# Fitting a nanobody to a Stenotrophomonas DUF6624 protein

A cysteine that follows two glycines along a strand is the landmark of this site on a DUF6624 domain-containing protein from Stenotrophomonas. Nearby helices and loops offer arginines, aspartates and small nonpolar patches.

Target sequence: MNEVLRVDAQNTQRLDAIMKSMGWPRISAVGRKAADAAALLALHADRNPQFQRRALELMQPLVEIKEVNPEQFAYLWDRTHVPQRFGTQGGCHGTSWVPDEVEDPAQVESRRAAMGMRPLSDYVAIASEMLCRARQ

Starting nanobody (VHH): QVQLVESGGGLVQVGGSLRLSCVVSGSVSPDSLMGWYRQAPGKRREMVADISYDGSTDYAGSVKGRFTISRDNAKKTSYLQMNNVKPEDTGVYYCRLLGVLSYWGQGTQVTVSS

Co-folded model of the target and the binder:
């Protein structure tokens, strides 16, 4: 656990330096695997919300030109905004995963579809099983 | 089951101080973020402060220099020290635990009176 946190901090510093010198690591420049790893690293950088917001700002114009994974962008948006827009954040209420408050909830499925995400109703079932029934 | 319980809210005079506490029952991940948010009547809920497991903090501009967030990982508790309070600090204060899962407390009222 502590080793993982140390590695993530080092990688976050490396990504921050890349962002300052080159902007966001685009899929066309670094490949999908590396771009997705950078997005995941930003998502887990809860210790540095300013870094997350800067990452989000750099990613946003790249979504339309397909230079970032739109689902990863959606997760980072929801990590940094209240209420969320895409329904990616939530907690266990008993054995059911329940999303936190979603902005304009009547539109959440269309927002998810636009980002290539499965319907929220399907995700609720998956998250309930994986995060709420299989764990403490 | 993870539950968050806020305490310490109440009435406070302008310029005064108040300390809020949030105790987590259940597991707290080492990569979790603890935060405080507030909602004034007719306004959206807004971030006030957050603190990572290792103690790194961030603050909303409106409270910087006046409020201090801290956490005690052994007690699974976060604290919000509110100093030099102003009328605009009035609202319901919610604590949050953010990790793989996101949890909220039920809120505690803070009312700043002149």
């Amino acid at each position: 656990m502590n080793e993982v946190l140390r590695v993530d901090a080092q990688n976050t510093q490396r990504l921050d330096a890349i962002m300052k010198s080159m902007g966001w690591p685009r899929i066309s420049a670094v490949g999908r695997k590396a771009a997705d790893a950078a997005a995941l690293l930003a998502l887990h950088a809860d210790r540095n919300p300013q870094f997350q917001r800067r990452a989000l700002e750099l990613m946003q114009p790249l979504v339309e030109i397909k230079e970032v994974n739109p689902e990863q962008f959606a997760y980072l948006w929801d990590r940094t905004h209240v209420p969320q827009r895409f329904g990616t954040q939530g907690g266990c209420h008993g054995t059911s995963w329940v999303p936190d408050e979603v902005e304009d909830p009547a539109q959440v499925e269309s927002r998810r579809a636009a980002m290539g995400m499965r319907p929220l109703s399907d995700y609720v079932a998956i998250a309930s099983e994986m995060l709420c029934r299989a764990r403490q | 089951q993870v539950q968050l319980v806020e305490s310490g809210g109440g009435l406070v005079q302008v310029g005064g101080s108040l300390r809020l506490s949030c105790v987590v029952s259940g597991s707290v991940s080492p990569d979790s973020l603890m935060g405080w948010y507030r909602q004034a009547p007719g306004k959206r809920r807004e971030m006030v402060a957050d603190i990572s497991y290792d103690g790194s903090t961030d603050y909303a501009g409106s409270v910087k220099g006046r409020f201090t967030i801290s956490r005690d990982n052994a007690k699974k508790t976060s604290y919000l020290q509110m100093n030099n309070v102003k009328p605009e600090d009035t609202g319901v204060y919610y604590c949050r635990l953010l990790g793989v899962l996101s949890y909220w407390g039920q809120g505690t009222q803070v009312t700043v009176s002149s």

All structures and binding outcomes here are computed rather than measured. Numbering is sequential along each chain and follows no antibody scheme.

Initially, the binder's CDR3 loop lies along target Gly90, Gly91 and Cys92 and reaches Arg79, while CDR2 meets target Arg47, Pro49 and Arg53. Each variant changes the binder and is compared with the reference, the best design so far.

## Threonine in place of Ser102

With threonine here, does the binder hold the target more or less avidly?

Prediction: Less avidly, it seems. In CDR3, Ser102 hydrogen-bonds to target Asp100 and pairs backbones with Gly90 and Gly91. Threonine loses the Asp100 and Gly91 bonds, perhaps because its branch fits awkwardly. Binder Arg96 also loses its salt bridge to Asp100, although binder Asp31 gains one to target Arg47.

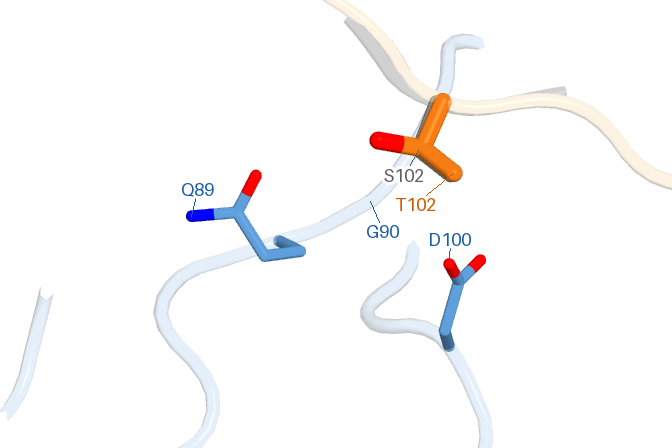
Threonine (orange) in place of Ser102 (gray), with target Gln89, Gly90 and Asp100 in blue. The close-ups each come from a single predicted structure, whose polar contacts are dashed; the text follows the consensus of the predictions, so the two can differ.

## Tyrosine in place of Asp31, phenylalanine in place of Tyr53, arginine in place of Leu98

How does this variant stack up against the reference?

Prediction: Ahead of it, and all three changes carry forward. Leu98 simply rests against target Arg79. Arginine keeps that contact and adds a salt bridge to target Asp46, plus hydrogen bonds to Gln52 and the Arg79 backbone. In CDR1, Tyr31 settles against target Leu5, while position 53 makes no lasting contact either way. The polar network plausibly helps, but its share is not isolated.

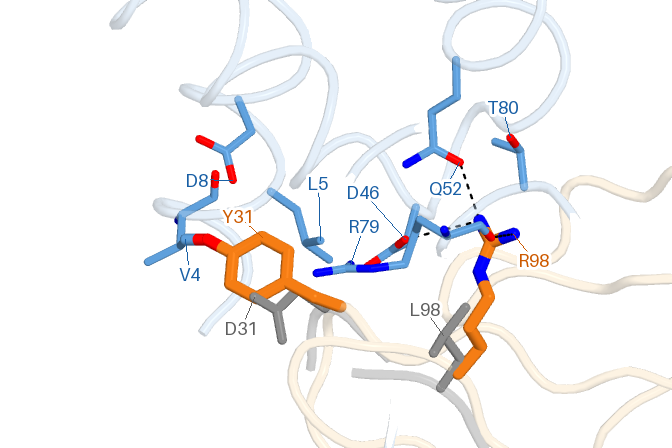
Arginine in place of Leu98 and tyrosine in place of Asp31, with target Leu5, Asp46, Gln52 and Arg79.

## Glutamine in place of Arg98, aspartate in place of Gly99, tryptophan in place of Tyr103

Do these changes help, hurt or do neither?

Prediction: They hurt badly. No reliable placement emerges, so the new contacts are unknown. Removing a positive charge and adding a negative one near target Asp46 may contribute.

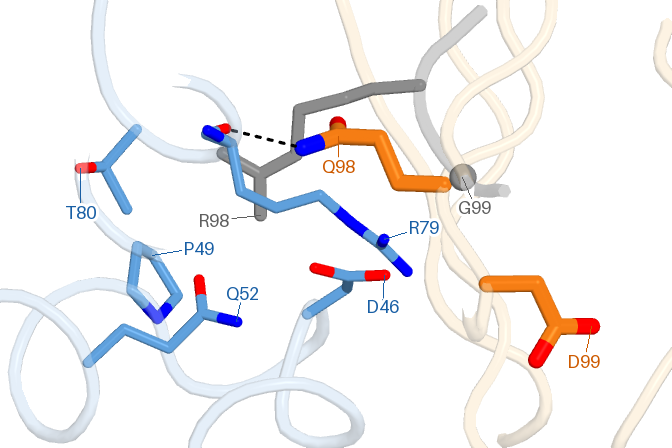
Glutamine in place of Arg98 and aspartate in place of Gly99, with target Asp46, Gln52 and Arg79.

## Methionine in place of both Tyr31 and Tyr103

Would this variant hurt the binder's grip?

Prediction: Yes, it would weaken binding greatly. Met31 keeps target Leu5 and adds Arg47. Met103, however, gives up tyrosine's contacts with target Gly91 and Cys92, and binder Ser102 loses its backbone bond to Gly91. A loosened hold on the strand seems the likelier cause.

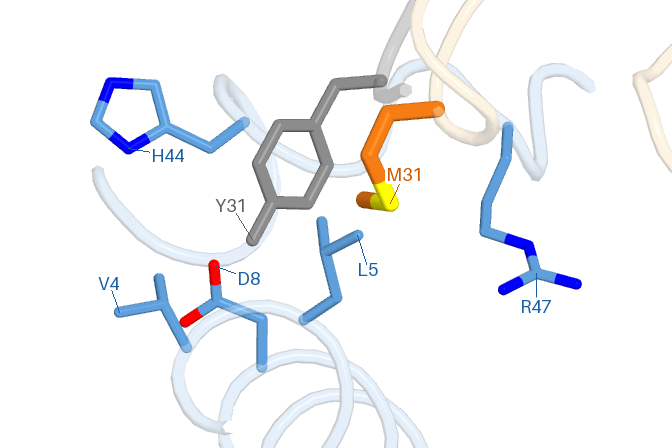
Methionine in place of Tyr31, with target Leu5 and Arg47.

## Tryptophan in place of Arg98

With tryptophan here, is binding more or less avid?

Prediction: Less avid, it seems. Tryptophan only grazes target Arg79, and arginine's salt bridge and hydrogen bonds disappear. This single change suggests that bulk cannot replace charge and polar reach.

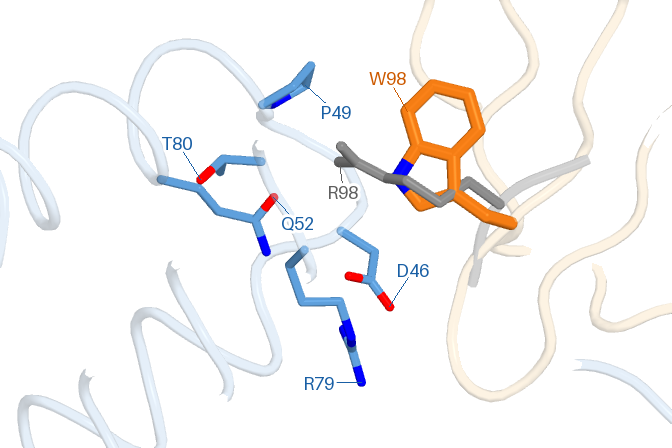
Tryptophan in place of Arg98, with target Asp46, Gln52 and Arg79.

## Phenylalanine in place of Pro30, tyrosine in place of Ser52, methionine in place of Gly99

Where does this variant stand against the reference?

Prediction: Far behind it. In the reference, Pro30 has no stable partner, Ser52 lies against target Arg47, and Gly99 skims Asp46 and Arg79. Larger residues might crowd the interface or reshape the loops, but the modelled complex is too uncertain to tell.

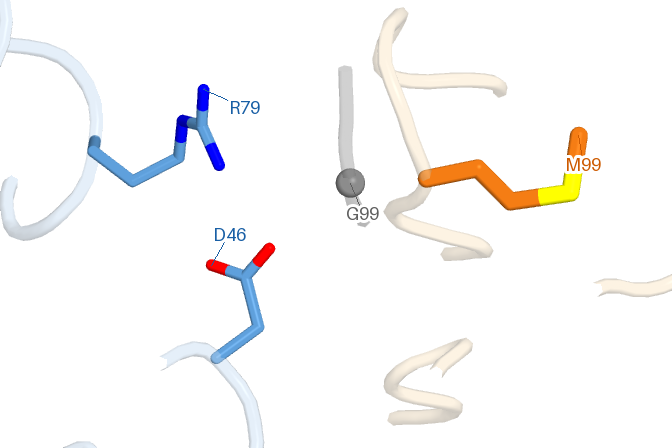
Methionine in place of Gly99, overlaid on the reference pose with target Asp46 and Arg79.

## Isoleucine in place of both Ser56 and Val100

Is this pair helpful, harmful or neutral?

Prediction: Helpful, and both changes join the reference. Position 56 still only brushes target Arg47, and position 100 remains in light contact around target Leu131. Binder Arg98 moves close to the like charge of target Arg79. These contacts do not explain the gain.

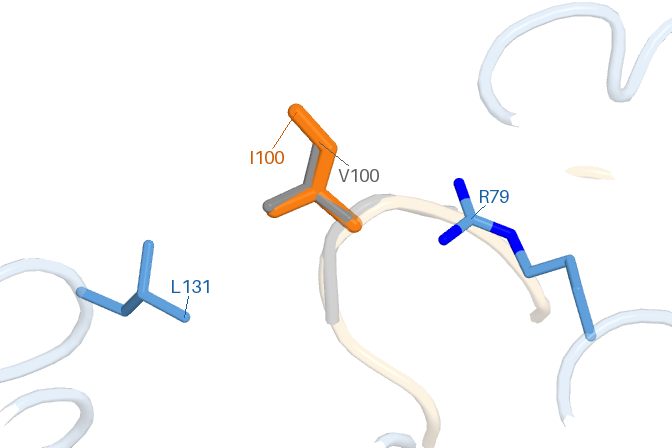
Isoleucine in place of Val100, with target Arg79 and Leu131.

## Proline in place of Arg98, valine in place of Ile100

Would these changes loosen the binder's hold?

Prediction: Yes, severely, and the complex cannot be modelled with confidence. Valine merely restores an earlier residue, so suspicion falls on proline, which restricts the backbone and lacks arginine's polar groups.

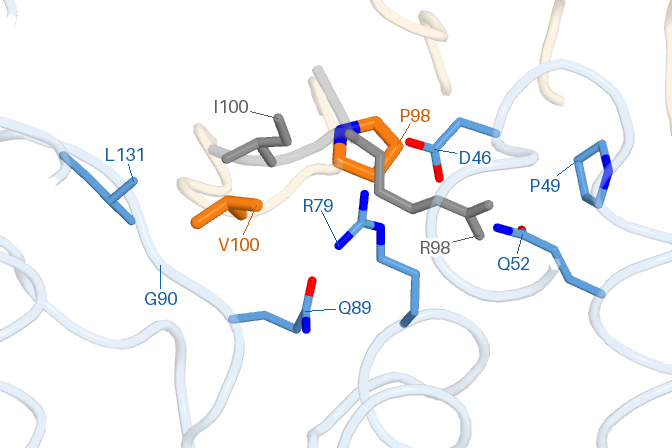
Proline in place of Arg98 and valine in place of Ile100, overlaid on the reference pose with target Asp46, Arg79 and Leu131.

## Tyrosine in place of both Asp54 and Gly99

Does this variant bind more or less avidly?

Prediction: Much less avidly, it seems. Tyr54 trades aspartate's salt bridge with target Arg47 for packing against Arg47 and Leu5. Tyr99 keeps the backbone bond to target Arg79, but binder Arg98 loses its bond to Gln52. The added packing apparently fails to repay the polar losses.

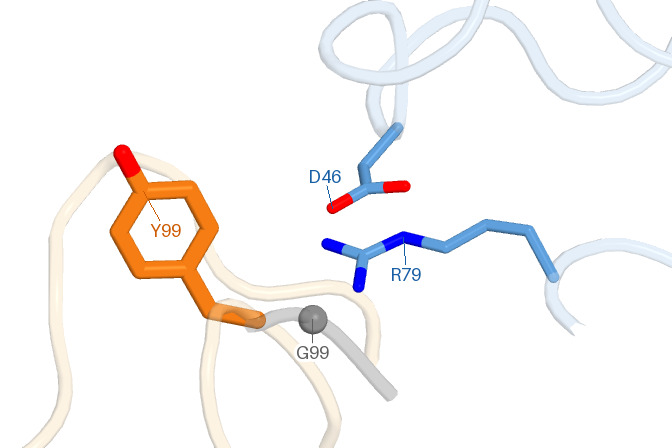
Tyrosine in place of Gly99, with target Asp46 and Arg79.

## Asparagine in place of Asp50

How does the asparagine variant compare with the reference?

Prediction: It comes out ahead and becomes the reference. Both residues make only glancing contact with target Pro49, but binder Asp58 now packs against that proline. A neutral amide may suit the nonpolar ring better than a charge does.

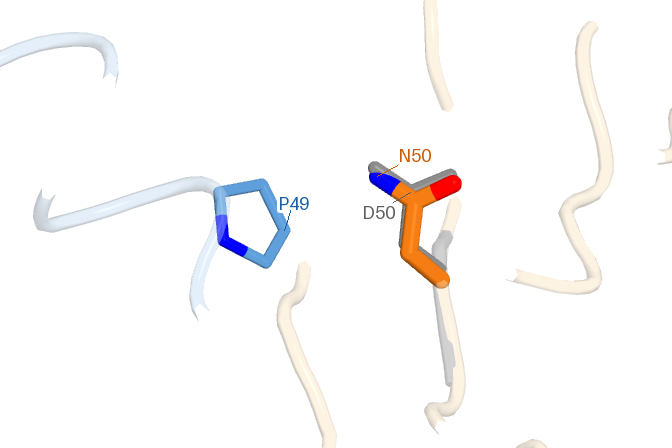
Asparagine in place of Asp50, with target Pro49.

## Valine in place of Tyr103

Does valine here help, hurt or make no difference?

Prediction: It hurts greatly. Tyrosine covers target Gly91 and Cys92 and hydrogen-bonds to the Cys92 backbone. Valine does neither, and binder Ser102 again loses its bond to Gly91. Glycine leaves a strand's backbone exposed, which probably suits a flat ring.

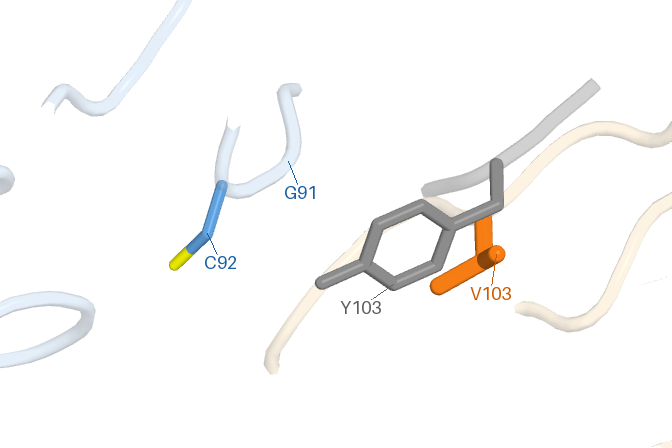
Valine in place of Tyr103, with target Gly91 and Cys92.

## Methionine in place of Asn50, tryptophan in place of Arg98

Would this pair hurt the binder's grip?

Prediction: Yes, it would weaken binding. Met50 makes fuller contact with target Pro49, but binder Leu33 loses its own, and binder Asp58 loses its salt bridge to Arg53. Trp98 again forfeits arginine's polar network, so methionine's separate effect is unknown.

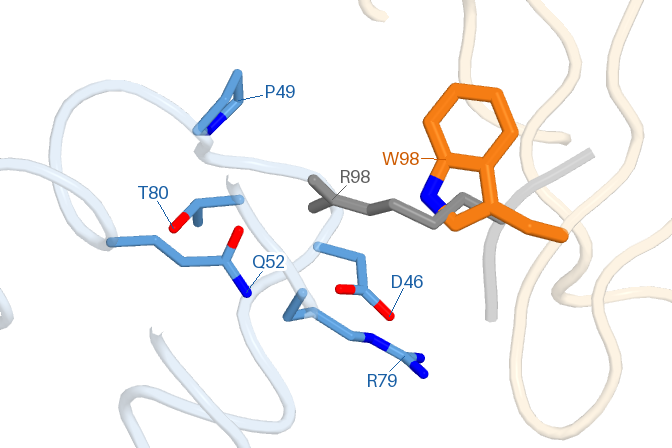
Tryptophan in place of Arg98, with target Asp46, Pro49, Gln52 and Arg79.

## Histidine in place of both Tyr31 and Leu101

With two histidines, is binding more or less avid?

Prediction: Far less avid, it seems. His31 loses tyrosine's packing against target Met1 and Leu5. His101 keeps target Gly91 and Leu131 but loses Cys92 and Arg135. Histidine may be too polar for either patch.

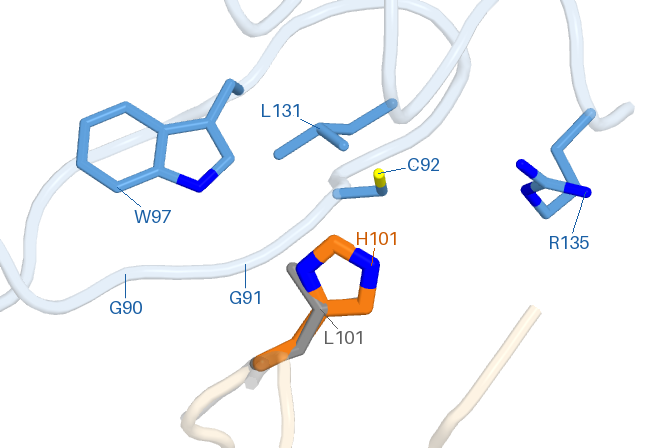
Histidine in place of Leu101, with target Gly91, Cys92, Leu131 and Arg135.

## Arginine in place of Tyr31, aspartate in place of Ser52, serine in place of Gly99

How does this variant measure up to the reference?

Prediction: It falls behind. Asp52 gains a salt bridge to target Arg47, and Ser99 keeps the backbone bond to Arg79. Yet Arg31 loses target Met1, while binder Leu33 loses Pro49 and binder Asp58 loses Gln50 and Arg53. One new charge pair apparently cannot offset these losses.

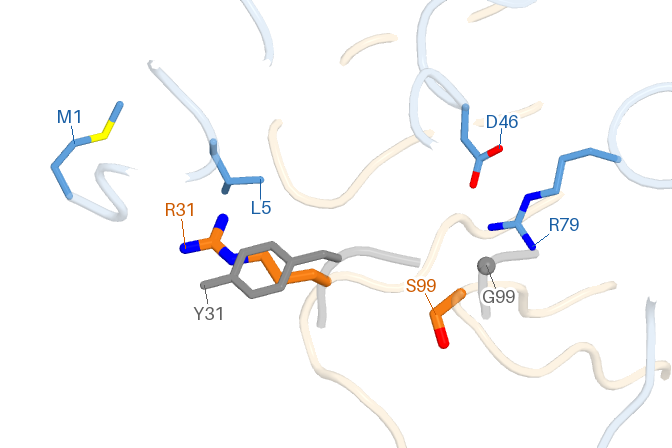
Arginine in place of Tyr31 and serine in place of Gly99, with target Met1, Leu5, Asp46 and Arg79.

## Glutamate in place of Thr57, arginine in place of Ser102, asparagine in place of Tyr103

Are these changes helpful, harmful or neutral?

Prediction: Very harmful, with no dependable binding arrangement. In the reference, Thr57 hardly reaches target Gln50, whereas Ser102 and Tyr103 hold the target strand, making their replacement the likelier cause.

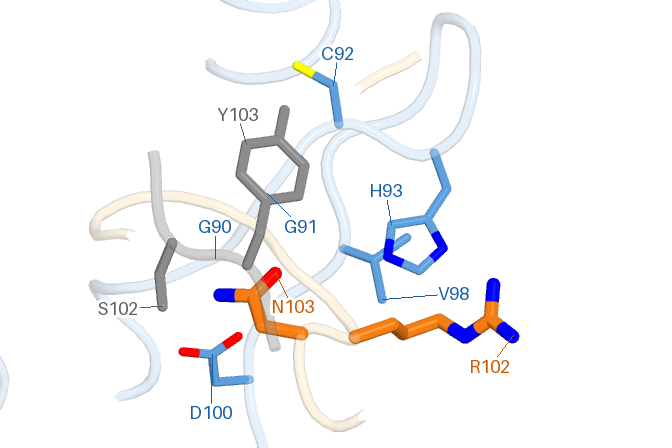
Arginine in place of Ser102 and asparagine in place of Tyr103, overlaid on the reference pose with target Gly90, Gly91, Cys92 and Asp100.

## Tyrosine in place of Asp58, valine in place of Leu101

Would this variant weaken the binder's hold?

Prediction: Yes, sharply. Its placement is too uncertain to show contacts. Tyrosine cannot reproduce Asp58's salt bridge to target Arg53, and valine may lack leucine's reach toward target Leu131.

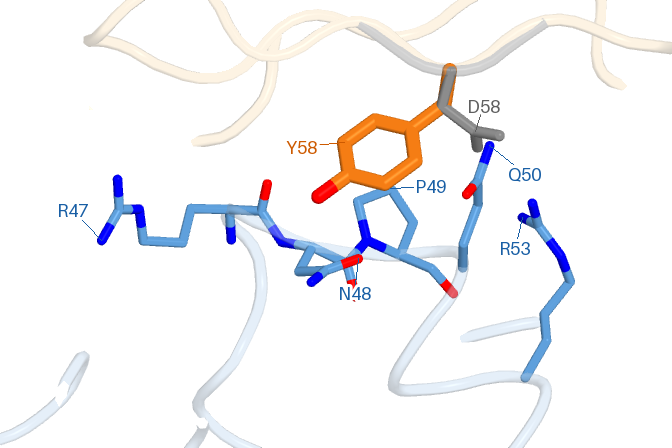
Tyrosine in place of Asp58, overlaid on the reference pose with target Pro49, Gln50 and Arg53.

## The resulting design and what the target wants

The best design is the variant that introduces Asn50, which also carries Tyr31, Phe53, Ile56, Arg98 and Ile100. It is predicted to bind far better than the start, with a confidently modelled interface.

Final sequence: QVQLVESGGGLVQVGGSLRLSCVVSGSVSPYSLMGWYRQAPGKRREMVANISFDGITDYAGSVKGRFTISRDNAKKTSYLQMNNVKPEDTGVYYCRLRGILSYWGQGTQVTVSS

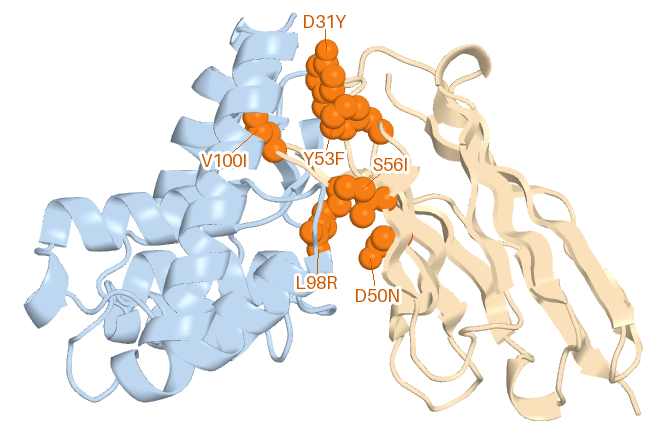
The final complex, with the target pale blue, the binder pale orange and side chains that differ from the start as orange spheres.

In CDR3, the predictions favor a long, positive hydrogen-bond donor at 98, facing target Asp46, Gln52 and the Arg79 backbone. Along the target strand, they favor a small hydroxyl side chain at 102 and tyrosine's ring at 103. Single changes support all three, as well as neutral asparagine over aspartate at 50 in CDR2.

Combined changes suggest, less firmly, keeping binder Leu101 and Tyr31 on their nonpolar patches, glycine at 99, and acidic residues at 54 and 58 opposite target Arg47 and Arg53. Binder Tyr37, Arg44, Arg45, Arg96 and Trp104 add contacts around target Val82, Asp100 and Glu103, but remain untested.

The predictions discourage trading salt bridges for aromatic bulk, putting polar residues on the nonpolar patches, and disturbing CDR3's backbone pairing with the target strand.